# A nanobody against a winged helix surface

How can a binder cover hydrophobic side chains when charged and polar groups lie right beside them? Burying the first is usually rewarding, whereas burying the second without a partner is costly. This site on a winged helix DNA-binding domain-containing protein posed that problem, with leucines and a phenylalanine set among lysines, arginines and serines.

The target sequence: MTHPRHALDGLIHAPVRLSVMALLAAAETAESRFLRDTVEIGGSLLSRHIDTLEKAGHVRVEKGFVGKRSRTWLPLTDSGRAAFQDYTSALRRITGADLASGRDPGRPPPPGDPSRPPATRA

The starting nanobody: ELQLVESGGGLVQAGGSLTVSCAASGFTVSSYNMGWSRQAPGKERELVAAILRSGQTFYADTVKGRFTISRDNAKNTLYLQMNSLKPEDTAMYYCAAGKGLFSFDGDNDDDYWGQGTQVTVSG

Backbone model:
């Protein structure tokens, strides 16, 4: 048995890089302006975080064209998408049990209320 | 003070080859994303090739397979080798330098540009 924290990719487990990975997992196309505005950081800092993710093999940088101007796409690699899915699963297991209990971390959880419903969303 | 000075343009017959150069000063070419754009009379400027700091290269479809971008870090110079030239390649060719990952994108306005060198391809 391995504690779920061991599946938290340390490169993804950073506020800005987590936000970037989440956006890239959802988007087919990422423009510089959209990413900068949504993550609320400057272009230099975003580029540095993307460089880190690219070196780890999580993200590719692809340039192409829309009309006569270049555009940058940042697809997740297959391994990056898998790593993000593993990360979100691990994070849900770590935080969901504690949050679902509705308790101070120093107290025993109440008898379960598993019906705390995502049922209204499905 | 960043400076980009293009050279090597000229008149060439269709099917011919030409290399244009961009001498950089005030920075090291390996520290920036570098690129070439072109503008024909009455047309918008278009990016034709880029080489990122990482060494990755990108080409417009209209030049892919015919043009090669490269840099010489010892001479601090960017090159564009143009083969199989067509009359449609006639344009002013501009060297560009950008710092961020989104250099040369249409909504990015912090790139640096040179003054250009004319390439004319006679048909």
């Amino acid at each position: 048995m391995t504690h779920p924290r061991h599946a938290l990719d340390g490169l993804i487990h950073a506020p800005v890089r987590l936000s970037v990975m989440a956006l890239l997992a959802a988007a087919e196309t990422a423009e510089s302006r959209f990413l900068r505005d949504t993550v609320e950081i400057g272009g230099s800092l975003l580029s540095r975080h993307i460089d880190t993710l690219e070196k780890a093999g999580h993200v590719r940088v692809e340039k192409g064209f829309v009309g006569k101007r270049s555009r940058t796409w940042l697809p997740l690699t297959d391994s990056g998408r898998a790593a993000f899915q593993d990360y979100t699963s691990a994070l849900r297991r770590i935080t969901g049990a504690d949050l679902a209990s509705g308790r101070d971390p120093g107290r025993p959880p109440p008898p379960g209320d598993p019906s705390r419903p995502p049922a209204t969303r499905a | 003070e960043l400076q980009l000075v293009e050279s090597g343009g000229g008149l060439v017959q269709a099917g011919g080859s030409l290399t244009v150069s961009c001498a950089a000063s005030g920075f090291t070419v390996s520290s920036y994303n570098m690129g070439w754009s072109r503008q024909a009379p009455g047309k918008e400027r278009e990016l034709v090739a880029a080489i990122l700091r990482s060494g990755q290269t990108f080409y417009a479809d209209t030049v892919k397979g015919r043009f090669t971008i490269s840099r010489d870090n010892a001479k601090n110079t960017l090159y564009l080798q143009m083969n199989s030239l067509k009359p449609e390649d006639t344009a002013m060719y501009y060297c560009a330098a950008g710092k961020g990952l989104f250099s040369f994108d249409g909504d990015n306005d912090d790139d640096y540009w040179g003054q250009g060198t004319q390439v004319t391809v006679s048909g």

Every structure and binding effect here was predicted by computation, and none was measured. Numbering runs sequentially along each chain and follows no antibody scheme. All substitutions were in the binder, and each mutant was compared with the template, the best design up to that point.

## CDR3 and the target's strands

The first mutant combined Ser103Phe, Asp105Gly and Asp111Asn, and was predicted to bind worse. In the template, Ser103 made a backbone hydrogen bond to target Lys63. Asp105 formed a salt bridge with that lysine and hydrogen bonds with target Ser70 and Thr72, while Asp111 had no steady partner. The mutant could not be placed reliably, so lost polar contacts were only a possible cause.

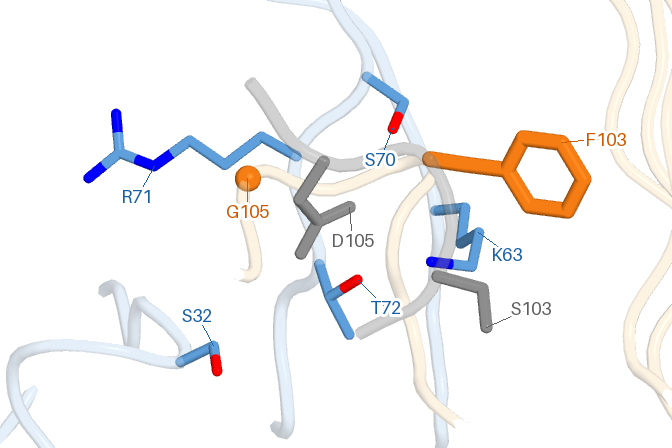
Asp105Gly and Ser103Phe laid onto the template's pose, with old side chains gray, new ones orange, and target residues including Lys63, Ser70 and Thr72 blue. The close-ups each come from a single predicted structure, whose polar contacts are dashed; the text counts only contacts that most of the models share.

With Asn33Asp, Arg53Thr and Asp105Gln, the modelled interface improved greatly. Gln105 gave up the salt bridge to target Lys63 but rested against Ser70 and still hydrogen-bonded to Thr72. The lysine gained a backbone hydrogen bond from binder Gly100 and a glancing contact with Asp33 in CDR1. Thr53 lost the arginine's salt bridge to target Asp51. New surroundings for the lysine may have outweighed both lost bridges, though no substitution was isolated. This mutant became the template.

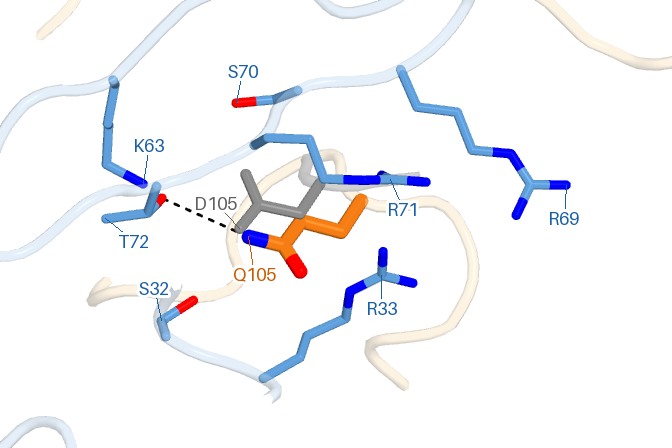
Asp105Gln beside target Lys63, Ser70 and Thr72.

Ser31Thr, Asp33Asn and Gln105Asp together were computed to be strongly unfavorable. Asp105 reclaimed target Lys63, which lost its contacts with binder residues 33 and 100. Position 31 had no steady contact in either form. Since Thr53 remained, the earlier gain probably owed more to positions 33 and 105.

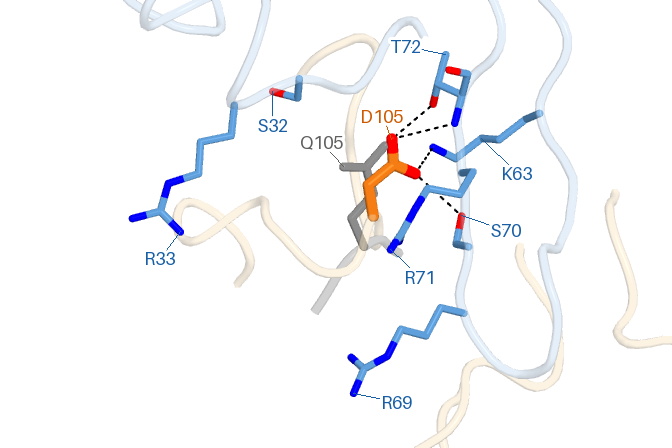
Gln105Asp with target Lys63, Ser70, Arg71 and Thr72.

## The hydrophobic patch and its rim

The mutant carrying Tyr59Trp, Leu101Asn and Phe102Ile was expected to be a much weaker binder, and had no dependable pose. Leu101 had nestled between the target's helices and strands, against Leu46, Ile50, Val61 and Leu74. Phe102 had covered helical target residues including Arg33, Arg36 and Leu46, whereas Tyr59 only grazed target Phe65. A polar amide in leucine's greasy seat was a likely liability.

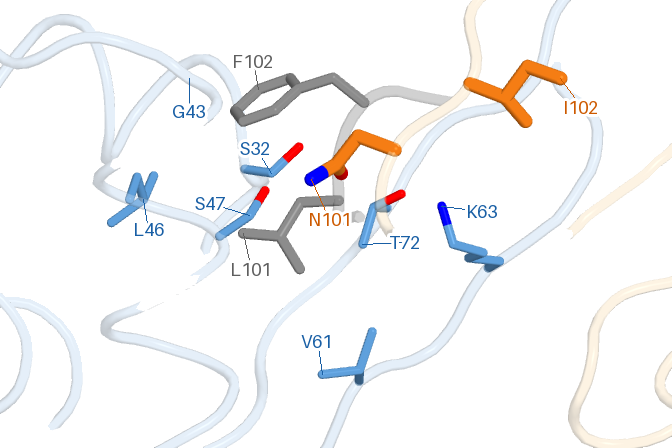
Leu101Asn and Phe102Ile laid onto the template's pose, near target Ser32, Leu46 and Val61.

Tyr59Thr, Asp107Tyr and Asp110Asn left predicted binding essentially unchanged, and the template was kept. Position 59 lost its light touch on target Phe65, position 107 its faint contacts with target Arg33 and Arg36, and position 110 its hydrogen bond to target Ser44. These peripheral contacts seemed to contribute little.

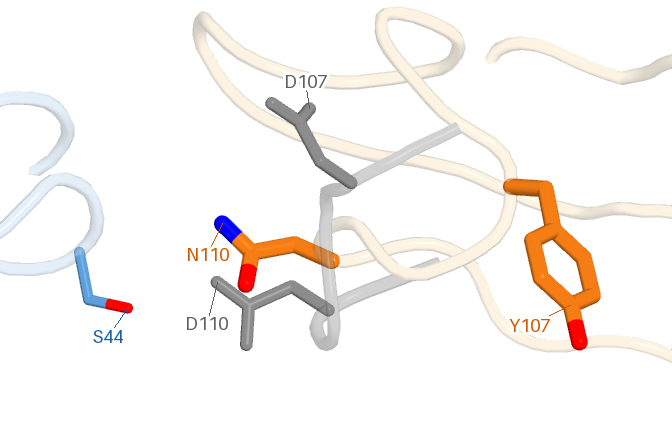
Asp107Tyr and Asp110Asn near target Ser44, with the template laid onto the mutant's pose.

## Around target Lys63

Gln56Ser, Phe58Leu and Gln105Asp were predicted to destabilize the complex. Position 56 made no lasting contact, and the smaller Leu58 retained target Lys63 and Phe65 but lost Gly64. Once more, Asp105 paired with the lysine and the bond from binder Gly100 disappeared, suggesting that the two arrangements competed.

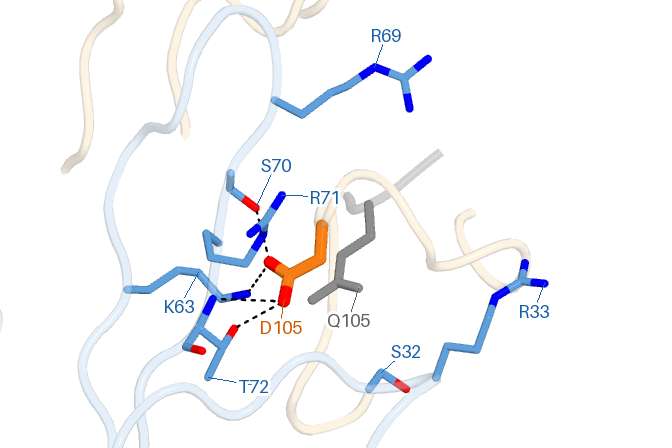
Gln105Asp among target Lys63, Ser70, Arg71 and Thr72.

Combining Asp33Asn, Gln56Leu and Gln105Asp gave a mutant predicted to bind far worse. No trustworthy pose emerged to explain it. Gln56 had lacked a steady partner, so suspicion fell on moving the negative charge from position 33 back to 105.

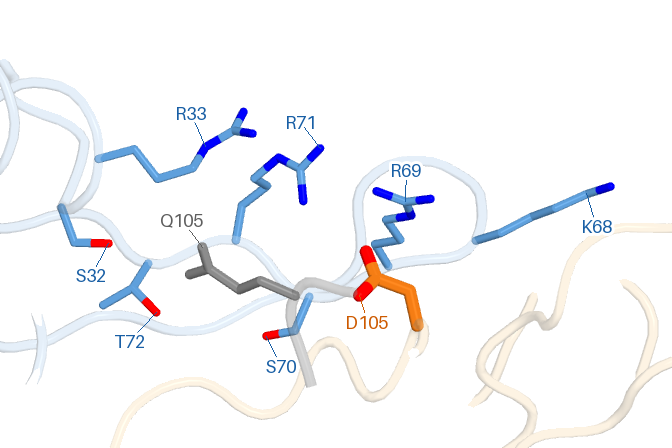
Gln105Asp laid onto the template's pose, near target Arg69, Ser70 and Thr72.

The modelled interface deteriorated sharply with Asp33Trp, Gly100Asn and Gln105Leu. The binder shifted: Trp33 lay against target Val61 and Thr72, and Leu105 against Arg33 and Arg71. Asn100 merely brushed target Ser44 and Ser47, without glycine's bond to Lys63. Added bulk near the lysine may have forced the move, and leucine could not replace glutamine's side-chain hydrogen bonding.

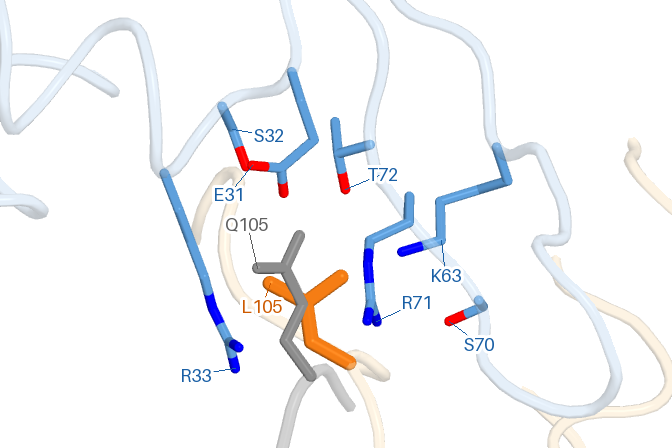
Gln105Leu with target Arg33, Ser70, Arg71 and Thr72.

## The strand face at target Phe65 and Ser70

Ala50Phe, Phe104Arg and Gln105Thr were computed to be highly unfavorable, leaving the binding geometry uncertain. Ala50 had just reached target Phe65, and Phe104 had shared a backbone-to-backbone hydrogen bond with target Ser70. Crowding at 50, positive charge near a basic surface and shorter reach at 105 were all plausible causes.

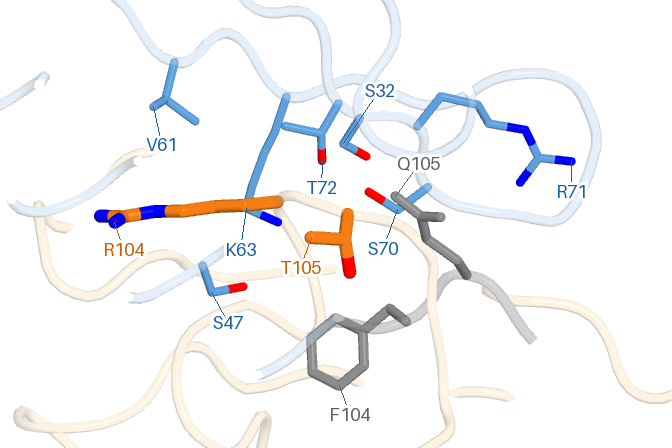
Gln105Thr and Phe104Arg laid onto the template's pose, beside target Lys63, Ser70 and Arg71.

A much weaker binder was also expected from Phe58Leu, Ser103Asp and Phe104Tyr. Phe58 had lain along the target strand from Lys63 to Phe65, Ser103 had hydrogen-bonded to that lysine, and Phe104 had held target Ser70 through its backbone. An aspartate near a lysine might look attractive, but without a reliable pose the loss went unexplained.

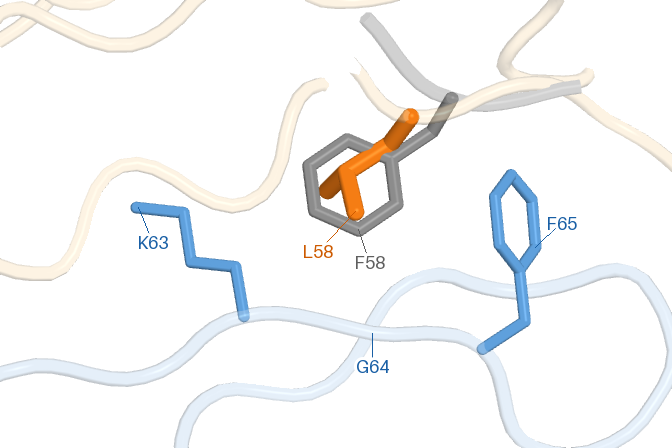
Phe58Leu against target Lys63, Gly64 and Phe65.

Tyr59Trp, Leu101Trp and Phe104Met were predicted to destabilize the complex severely, and no convincing placement was found. Tyr59's contact had been marginal, and Phe104's ran through its backbone. Leu101 had been closely surrounded, so tryptophan was perhaps too large. However, both mutants at 101 also carried Tyr59Trp, whose effect could not be separated.

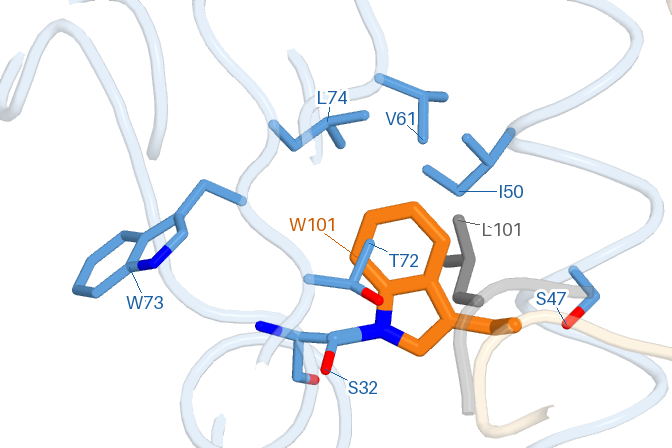
Leu101Trp amid target Ile50, Val61, Thr72 and Leu74.

Next came Val29Phe, Ser103Leu and Asn108Asp, a mutant predicted to bind better. Leu103 exchanged serine's hydrogen bond to target Lys63 for packing against Phe65, Asp108 reached target Gly43, and position 29 stayed out of contact. Binder Phe104 lost its backbone bond to target Ser70, but Gln105 now bonded to the backbone of target Lys68 and Ser70. Target Lys63 gained a backbone bond from binder Lys99 and formed a salt bridge with Asp33. Better cover for the target's aromatic ring may have helped, and all three substitutions passed into the new template.

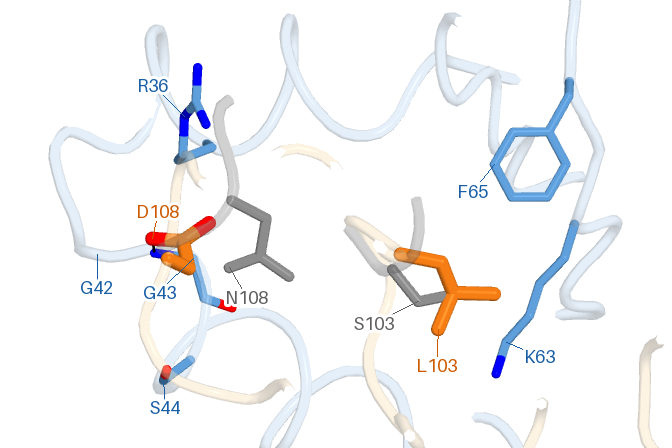
Ser103Leu and Asn108Asp with target Gly43, Lys63 and Phe65.

## CDR3 between the wing and the helices

Leu103Phe, Gln105Gly and Asp111Asn made the modelled interface deteriorate greatly. Phe103 touched target Lys63, Phe65 and Ser70, but Gly105 lost glutamine's bonds to the target backbone, and framework Leu47 parted from target Lys68. Position 111 remained unengaged. The ring's wider reach apparently did not compensate for a looser hold on the wing, the target's hairpin of strands.

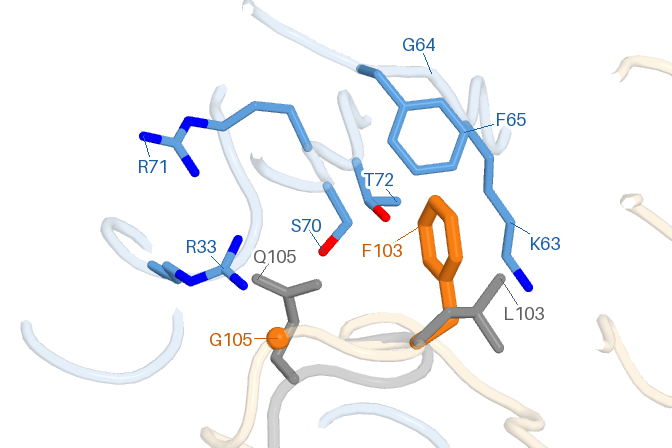
Leu103Phe and Gln105Gly near target Lys63, Phe65 and Ser70.

The combination of Phe58Leu, Gly100Tyr and Leu103Phe was computed to be very unfavorable. Tyr100 lost glycine's bond to target Lys63 and hydrogen-bonded to target Asp51 and Glu54 in a shifted pose. Phe103 left target Phe65 for Arg33 and Ser70, Leu58 lost target Gly64, and framework Glu46 and Leu47 released target Lys68. The new contacts seemed to come at the expense of the overall fit.

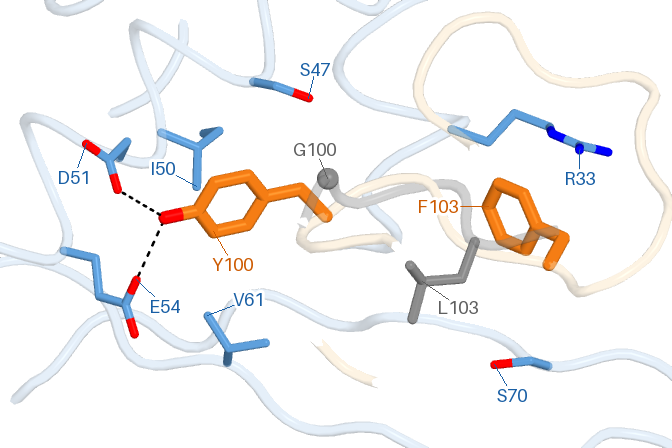
Gly100Tyr and Leu103Phe with target Arg33, Asp51, Glu54 and Ser70.

With Asp33Asn, Gln105Asp and Asp108Asn, the nanobody was predicted to bind much worse. These changes removed the charge paired with target Lys63, replaced the amide that bonded to the wing's backbone, and altered the residue against target Gly43. The pose was unresolved, but aspartate's inability to donate side-chain hydrogen bonds offered one explanation.

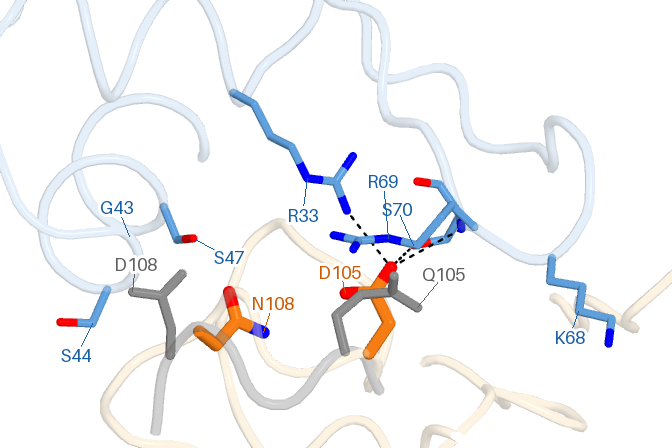
Gln105Asp and Asp108Asn near target Gly43, Lys68 and Ser70.

## The whole interface

The best design carried Val29Phe, Asn33Asp, Arg53Thr, Ser103Leu, Asp105Gln and Asn108Asp. Its interface was modelled with confidence, and it was expected to be a far stronger binder than the starting nanobody.

Its sequence: ELQLVESGGGLVQAGGSLTVSCAASGFTFSSYDMGWSRQAPGKERELVAAILTSGQTFYADTVKGRFTISRDNAKNTLYLQMNSLKPEDTAMYYCAAGKGLFLFQGDDDDDYWGQGTQVTVSG

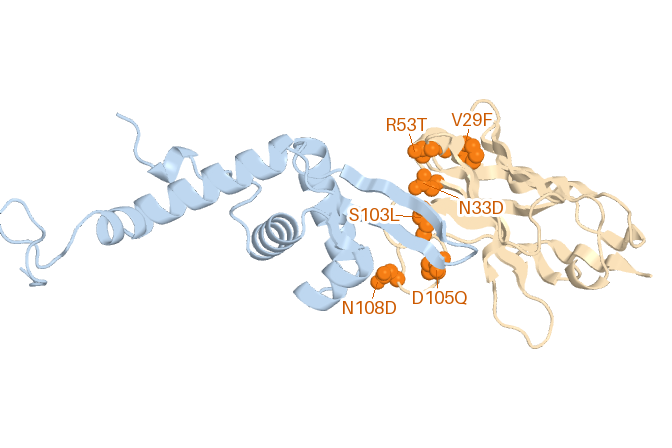
The final complex, with the target pale blue, the binder pale orange and side chains that differ from the start as orange spheres.

The predictions favored a hydrophobic anchor, with binder Leu101 between the target's helices and strands and Phe102 against the helices. They also favored nonpolar cover for target Phe65, supplied by binder Leu47, Ala50, Phe58, Leu103 and Phe104. Among polar groups, they preferred an acid at 33 and backbone bonds from Lys99 and Gly100 for target Lys63, together with a long, neutral glutamine at 105 for the wing's backbone. Framework Glu46 paired with target Lys68.

They disfavored aspartate, glycine, threonine or leucine at 105, anything tried in place of Gly100, polar or oversized residues at 101, leucine at 58, and phenylalanine or aspartate at 103. Because substitutions always came in groups, each preference remained an inference. Overall, the predictions favored keeping these contacts together over adding a salt bridge or a large ring that disturbed them.